Q: What is the target, and where does the antibody sit?

A: It is chorismate mutase from Streptococcus. The antibody Fv is modelled against a mostly helical surface and an adjoining loop. All structures and binding effects here come from computational prediction, not measurement.

Q: Here are the starting sequences, numbered sequentially along each chain.

Target: MELEKIRQEIDSIDKELVRLLERRMHCVEDVIRYKETHQNPVLDRAREDEVLANVAGLVQEKRYEETILATYRDLMKRSRGYQADQLDAD

Antibody: VH: QVQLVQSGAEVKKPGASVKVSCKGSGYNFKKSITHWVRQAPGQRLEWIGEIYNLESFAKYNQKFKGRVTLTVDISASTAYMELSSLRSEDTAVYYCARQDLDGDDNSFDIWGQGTLVTVSS VL: DVVMTQSPLSLPVTPGEPASISCRSSQSILKHSPHNTVNWYLQKPGQSPQLLIYGISNRASGVPDRFSGSGSGTDFTLKISRVEAEDVGVYYCMQSSHDSFTFGQGTKVEIK

Predicted structure:
């Protein structure tokens, strides 16, 4: 298989990933609005572990599990940073 | 430089209270969790509790619940630990430590210099 | 709650030789959790603790590569490939969870 065809497939997949990430960020915005009125901390360790457990359960090809879970840890870390920045700015 | 500077040593009688301060500098104080840890002479480190600096939300080691209060003054970039109903067993060095809210793995990456609290009659 | 047990509690070493410190938790650590994990600290004589290893195996900033961490489940290890005089002090493992943080007894590393 040619490298250029592989890269084209990845580019197509990345279009969907970006769309889904944006939808996820809309939910993060809703979480920020909730926290402005309910005094919940930005870091919820139990919820983050629950998300990781759910993601692990979704992974079918276990050789990818470590990479996928590391990616989700980064997503949650970036979401915490965004939430803290938005709450601080106000 | 990132640092935590604690208030000076204290000598207290049983039944009194002590309030230790921890001033952070060189980092975004609001994006941090402040942890409190003590070490009695010759003993292991013992976690007391944590406070989320931005939200002023505290969680406590159940052993100390009811006797410890954690607070924050964001404008002064300072965290406080108050321990009441002191006993001789509370004699220890008390440390504050930072966890970066954006960090991984609940690590305490910056520690204060420690505050010796001596409880004696 | 989780109990962390270190072995050995005292470790006399010769400079240039390897050292190994073991830490065992009373409960299995959650796989891939950043919040349920094991970190290592060094308290040099007369100093505050300092972070060495976070998330089982990641070296903290400025920590030499002679320090390494490993483990899974209930068993965790800190290794020093070649001990130097500046490595003396008390080493602590710490288990973190959602609402609690538990240190081991400490391992005193000293030069023979």
């Amino acid at each position: 298989m040619e490298l250029e065809k592989i890269r084209q497939e990845i580019d197509s997949i990345d279009k969907e990933l970006v769309r889904l990430l944006e939808r996820r960020m809309h939910c993060v915005e809703d979480v920020i609005r909730y926290k402005e009125t309910h005094q919940n901390p930005v870091l919820d360790r139990a919820r983050e572990d629950e998300v990781l457990a759910n993601v692990a359960g979704l992974v079918q090809e276990k050789r990818y599990e470590e990479t996928i879970l590391a990616t989700y840890r980064d997503l949650m870390k970036r979401s915490r940073g965004y939430q803290a920045d938005q709450l601080d700015a106000d | 430089q990132v640092q935590l500077v604690q208030s000076g040593a204290e000598v207290k009688k049983p039944g009194a209270s002590v309030k230790v301060s921890c001033k952070g500098s060189g980092y975004n104080f609001k994006k941090s969790i402040t942890h409190w840890v003590r070490q009695a002479p010759g003993q292991r480190l013992e976690w007391i509790g944590e406070i989320y600096n931005l939200e002023s939300f505290a969680k406590y080691n159940q052993k100390f619940k009811g006797r410890v209060t954690l607070t924050v003054d964001i404008s002064a970039s300072t965290a406080y630990m108050e321990l009441s109903s002191l006993r001789s067993e509370d004699t220890a060095v008390y440390y504050c430590a930072r966890q970066d809210l954006d960090g991984d793995d609940n690590s305490f990456d910056i520690w204060g210099q420690g505050t010796l609290v001596t409880v004696s009659s | 709650d989780v109990v962390m047990t270190q072995s050995p509690l005292s470790l006399p070493v010769t400079p240039g030789e390897p050292a190994s410190i073991s830490c065992r938790s009373s409960q299995s650590i959650l796989k891939h959790s950043p919040h349920n994990t094991v970190n290592w600290y060094l308290q040099k004589p007369g100093q505050s603790p300092q972070l060495l290893i976070y998330g089982i195996s990641n070296r903290a900033s400025g920590v030499p590569d002679r320090f390494s961490g490993s483990g899974s489940g209930t068993d965790f290890t800190l290794k020093i490939s070649r001990v130097e005089a500046e490595d003396v002090g008390v080493y602590y493992c710490m288990q973190s969870s959602h609402d609690s943080f538990t240190f081991g007894q400490g391992t005193k590393v000293e030069i023979k």

Heavy-chain D104 forms a salt bridge with target K77. Would the D104E mutant bind better or worse than this starting template?

A: Neither; it is predicted to bind about the same. Glutamate keeps the bridge but lies near target D74, a like charge. The template, meaning the best design so far, changes only when a mutant beats it.

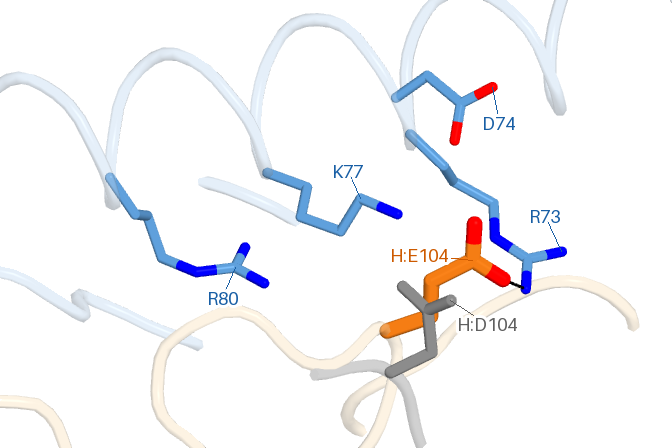
Heavy-chain D104E, with the old side chain gray, the new one orange, and target R73, D74, K77 and R80 blue. Each close-up shows one of several predicted models, with close polar atoms joined by dashes; the text follows the consensus of the predictions, so the two can differ.

Q: Heavy-chain D102 grazes target K77, R80 and G81. With D102W, would the complex be more or less stable?

A: About equally stable, as modelled. Tryptophan rests against target G81, to no evident benefit.

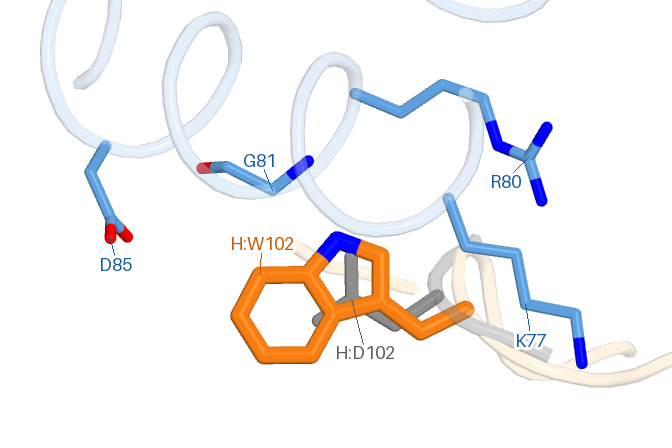
Heavy-chain D102W with target K77, R80, G81 and D85.

Q: Heavy-chain Q99 hydrogen-bonds to target R45. Does Q99I strengthen, weaken or preserve binding?

A: It weakens binding, by this estimate. Isoleucine cannot be placed reliably, but its side chain cannot hydrogen-bond, which may explain the loss.

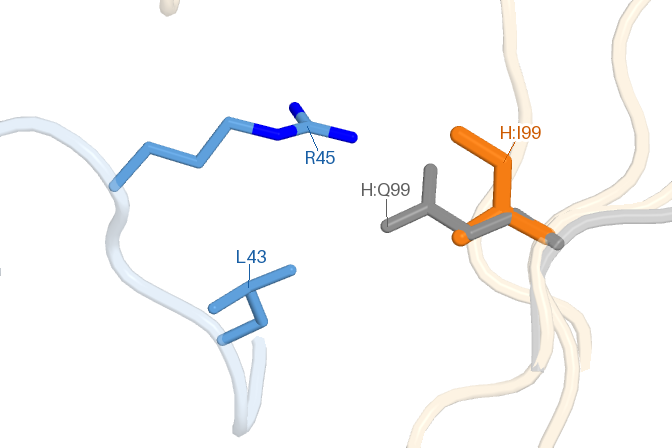
Heavy-chain Q99I with target L43 and R45.

Q: Light-chain H35 lies against target R45, E48 and D49, hydrogen-bonding to E48. Would H35D bind better or worse than the template?

A: Far worse, the prediction says. The new arrangement is uncertain, though aspartate would plausibly be repelled by the two target acids.

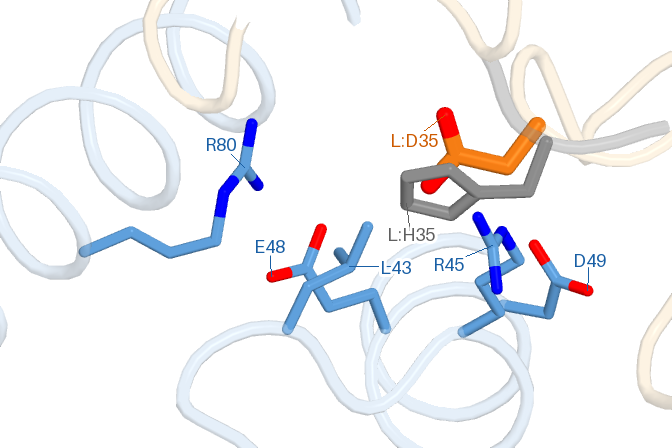
Light-chain H35D with target L43, R45, E48, D49 and R80.

Q: Heavy-chain Y52 contacts target P41 and L43 and hydrogen-bonds to R45. Would Y52W make the complex more or less stable?

A: Its computed stability is about the same. Tryptophan packs against all three, perhaps offsetting the loss of that bond and another from the heavy-chain G103 backbone to target R80.

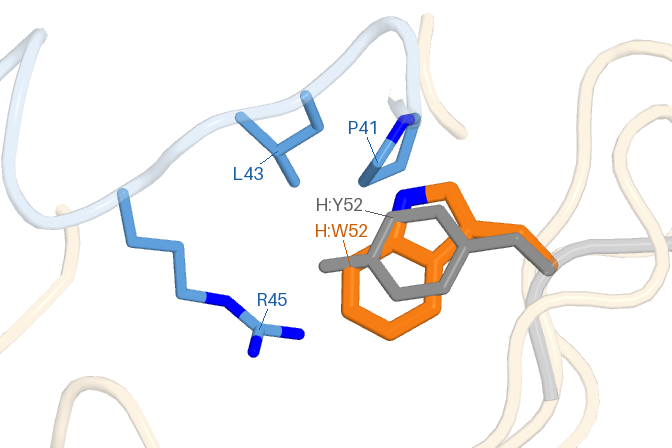
Heavy-chain Y52W with target P41, L43 and R45.

Q: Light-chain H98 touches target R45 and A46, hydrogen-bonding to D49 and, through its backbone, to R45. What is your estimate for H98D?

A: Binding is expected to be preserved. Aspartate keeps the packing and backbone bond with target R45, suggesting that the other contacts are dispensable.

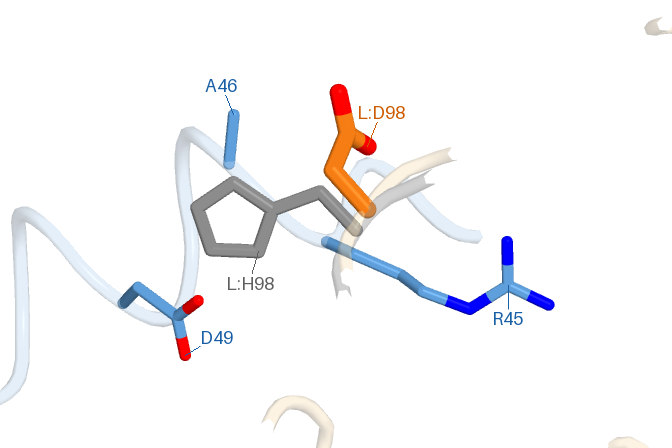
Light-chain H98D with target R45, A46 and D49.

Q: Light-chain F101 only brushes target R45. Would F101D bind better or worse?

A: Neither, as predicted here. Aspartate makes no lasting target contact, but there was probably little to lose. Elsewhere, heavy-chain K31 and light-chain L30 gain packing with target D85 and D49 respectively, while heavy-chain G103 loses its bond to target R80.

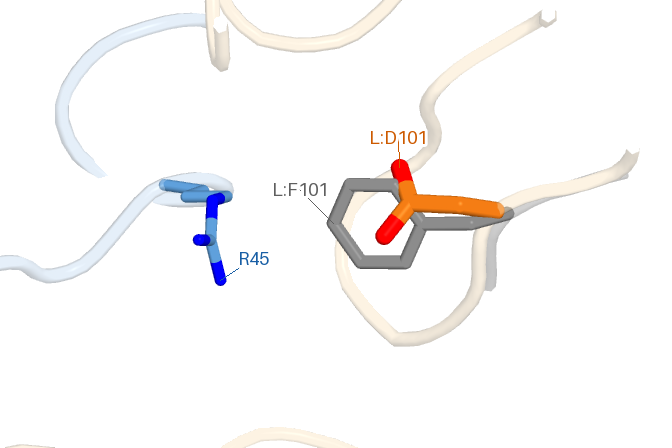
Light-chain F101D with target R45.

Q: Back to heavy-chain D102, loosely touching target K77, R80 and G81. Would D102L leave the complex more or less stable?

A: More stable in the prediction, so this mutant becomes the template. Leucine packs against target R80. So does heavy-chain L101, which leaves target L43, and heavy-chain F57 reaches target Q39. Since tryptophan brings no gain, the likely advantage is leucine's fit along arginine's hydrocarbon stem, more than removal of the charge.

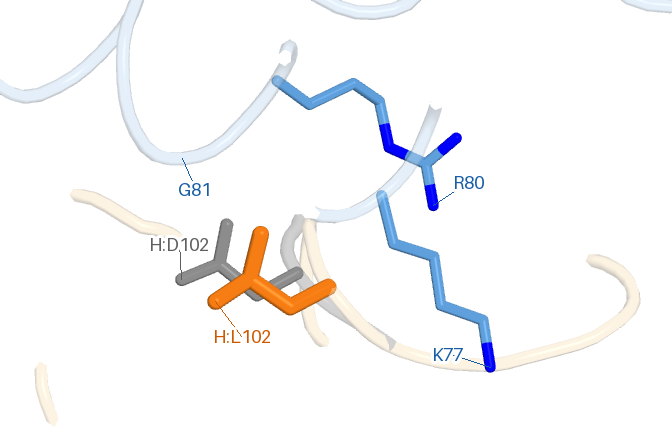
Heavy-chain D102L with target K77, R80 and G81.

Q: Heavy-chain F57 now rests on target Q39 and P41. Does F57D strengthen, weaken or preserve binding?

A: It weakens binding greatly, by this estimate. Aspartate scarcely reaches target P41, and new packing between heavy-chain D104 and target K77 does not compensate. A small, charged group is probably poor cover for proline's nonpolar ring.

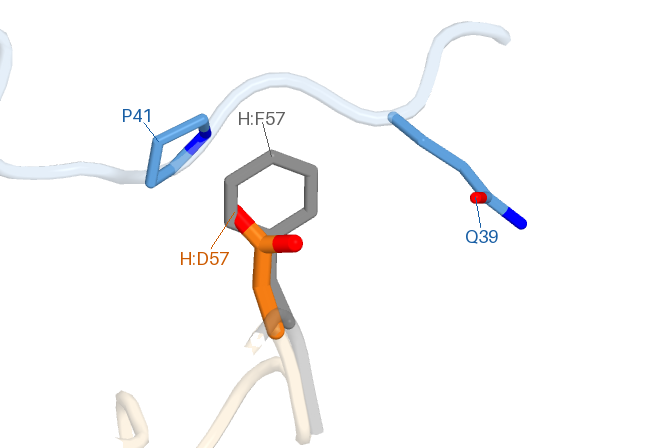
Heavy-chain F57D with target Q39 and P41.

Q: Heavy-chain D105 has no consistent target contact. Would D105Y bind better or worse than the template?

A: About the same, as modelled. Tyrosine just skims target R73, apparently too lightly to help, and heavy-chain L101 loses its packing against target R80.

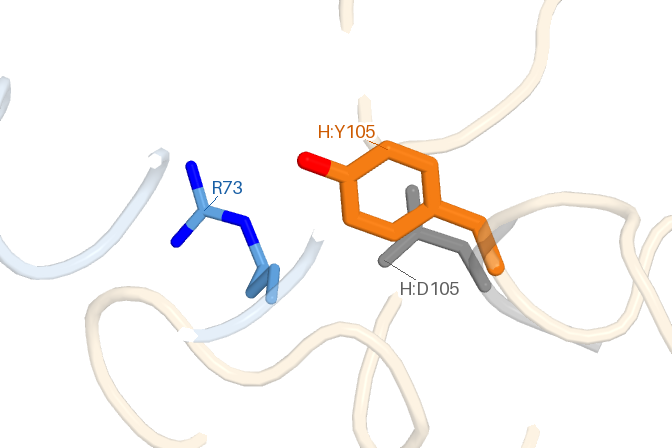
Heavy-chain D105Y with target R73.

Q: Heavy-chain E50 makes a salt bridge with target R45. With E50Q, is the complex more or less stable?

A: It is predicted to be less stable. Glutamine hydrogen-bonds to that arginine but lacks the charge that probably matters here. Hydrogen bonds from heavy-chain G103 to target R80 and light-chain S33 to target D49 also disappear.

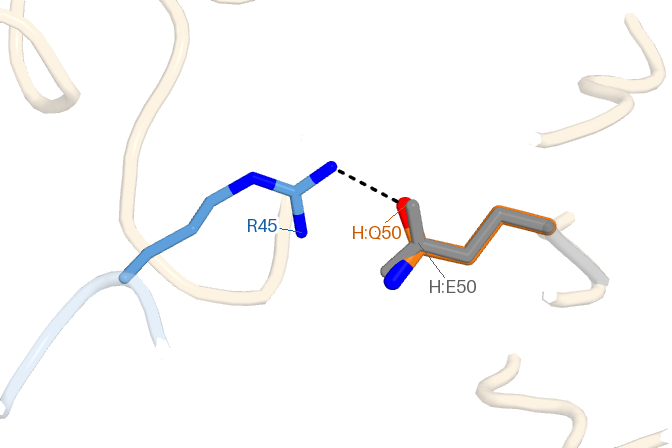
Heavy-chain E50Q with target R45.

Q: Heavy-chain K30 packs against target D88 and forms a salt bridge with it. What would K30N do to binding?

A: Preserve it, by this estimate. Asparagine keeps the packing and makes a hydrogen bond instead, while heavy-chain L54 gains contact with target L87. This salt bridge seems replaceable.

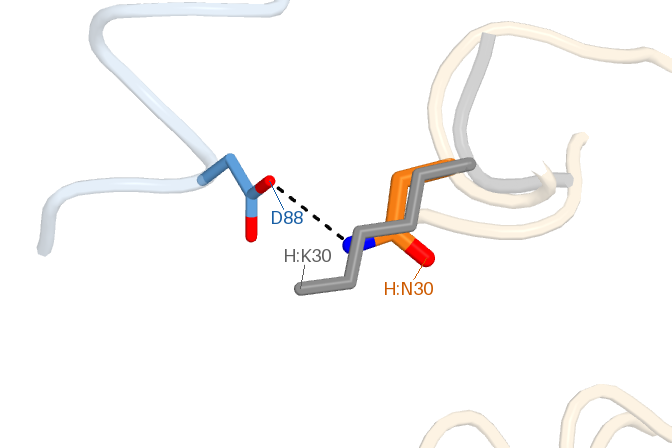
Heavy-chain K30N with target D88.

Q: Heavy-chain L101 lies against target V42 and R80, and its backbone hydrogen-bonds to R80. Would L101N bind better or worse?

A: Worse, according to the prediction. Asparagine makes only glancing contact with target L43 and R80. Nearby contacts rearrange: target R80 bonds to the backbone of heavy-chain L102 instead of G103, and heavy-chain D104 gains a salt bridge with target R73. Lost nonpolar packing probably outweighs these gains.

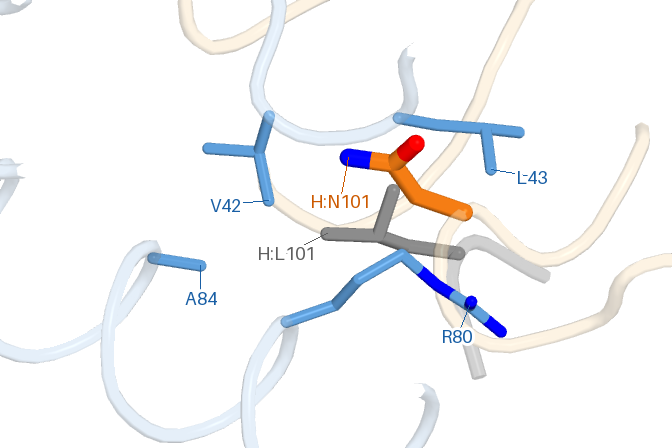
Heavy-chain L101N with target V42, L43, R80 and A84.

Q: Heavy-chain E55 touches target V42 and hydrogen-bonds to its backbone. Would E55Q make the complex more or less stable?

A: More stable, as computed, and the substitution joins heavy-chain D102L in the template. Glutamine bonds to the backbones of target N40 and V42 and packs against P41 and V42; heavy-chain L54 also meets target L87. Unlike a carboxylate, an amide can both donate and accept hydrogen bonds, which likely suits this loop.

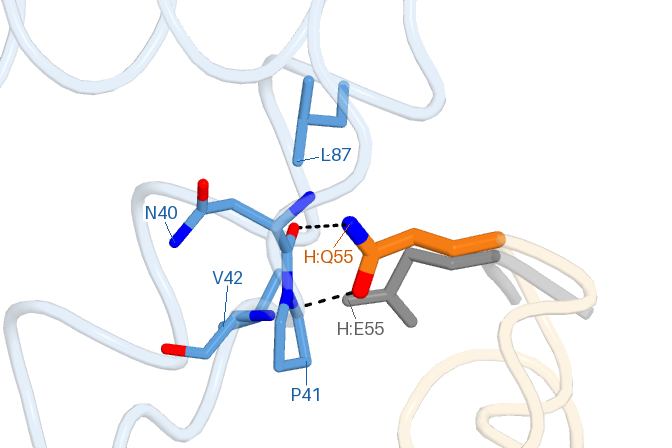
Heavy-chain E55Q with target N40, P41, V42 and L87.

Q: Heavy-chain F57 still covers target Q39 and P41. Does F57I strengthen, weaken or preserve binding?

A: It strengthens binding, by this estimate, and is carried forward. Isoleucine keeps both contacts and adds target N40. Light-chain H35 gains contact with target L43, while light-chain S33 loses its bond to target D49. Taken with the aspartate mutant, this suggests that the position needs a well-fitting nonpolar side chain, which need not be aromatic.

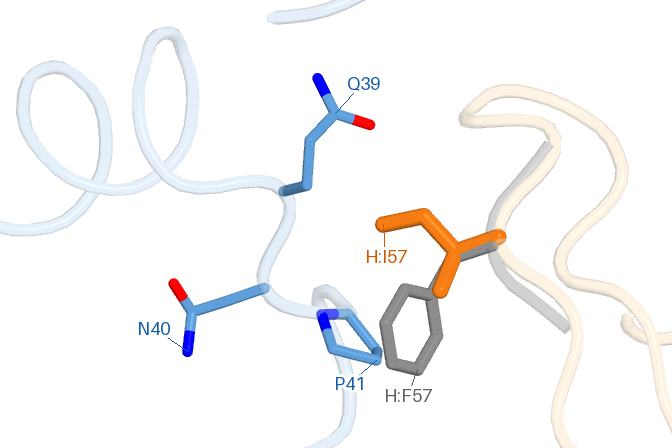
Heavy-chain F57I with target Q39, N40 and P41.

Q: Which design ranks highest overall?

A: The one combining heavy-chain E55Q, F57I and D102L. It is predicted to bind far better than the start, with a confidently modelled interface.

Its sequence: VH: QVQLVQSGAEVKKPGASVKVSCKGSGYNFKKSITHWVRQAPGQRLEWIGEIYNLQSIAKYNQKFKGRVTLTVDISASTAYMELSSLRSEDTAVYYCARQDLLGDDNSFDIWGQGTLVTVSS VL: DVVMTQSPLSLPVTPGEPASISCRSSQSILKHSPHNTVNWYLQKPGQSPQLLIYGISNRASGVPDRFSGSGSGTDFTLKISRVEAEDVGVYYCMQSSHDSFTFGQGTKVEIK

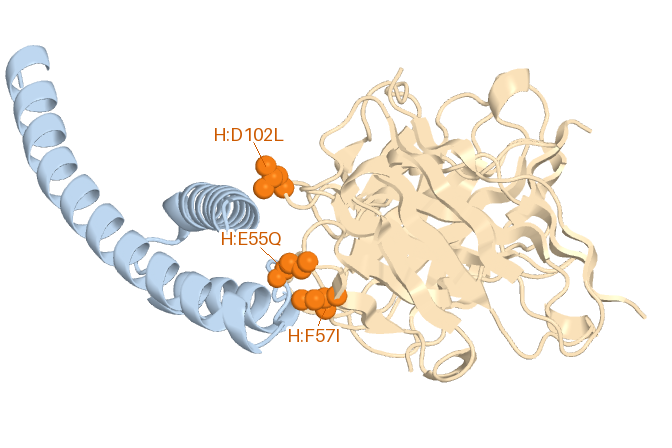
The final complex, with the target pale blue, the antibody pale orange, and heavy-chain substitutions E55Q, F57I and D102L as orange spheres.

Q: So what does this target want from a binder?

A: Around target R45, the predictions favor polar partners: an acid at heavy-chain 50 and a hydrogen-bonding side chain at heavy-chain 99, with light-chain H35 beside target E48 and D49. Along the target loop from Q39 to L43, they favor an amide at heavy-chain 55 and isoleucine at 57, with either tyrosine or tryptophan at 52. Near target V42 and R80, they favor leucines at heavy-chain 101 and 102.

They disfavor aspartate at light-chain 35 or heavy-chain 57 most strongly. They also argue against neutralizing heavy-chain E50, making heavy-chain Q99 nonpolar, or trading heavy-chain L101 for a small polar residue.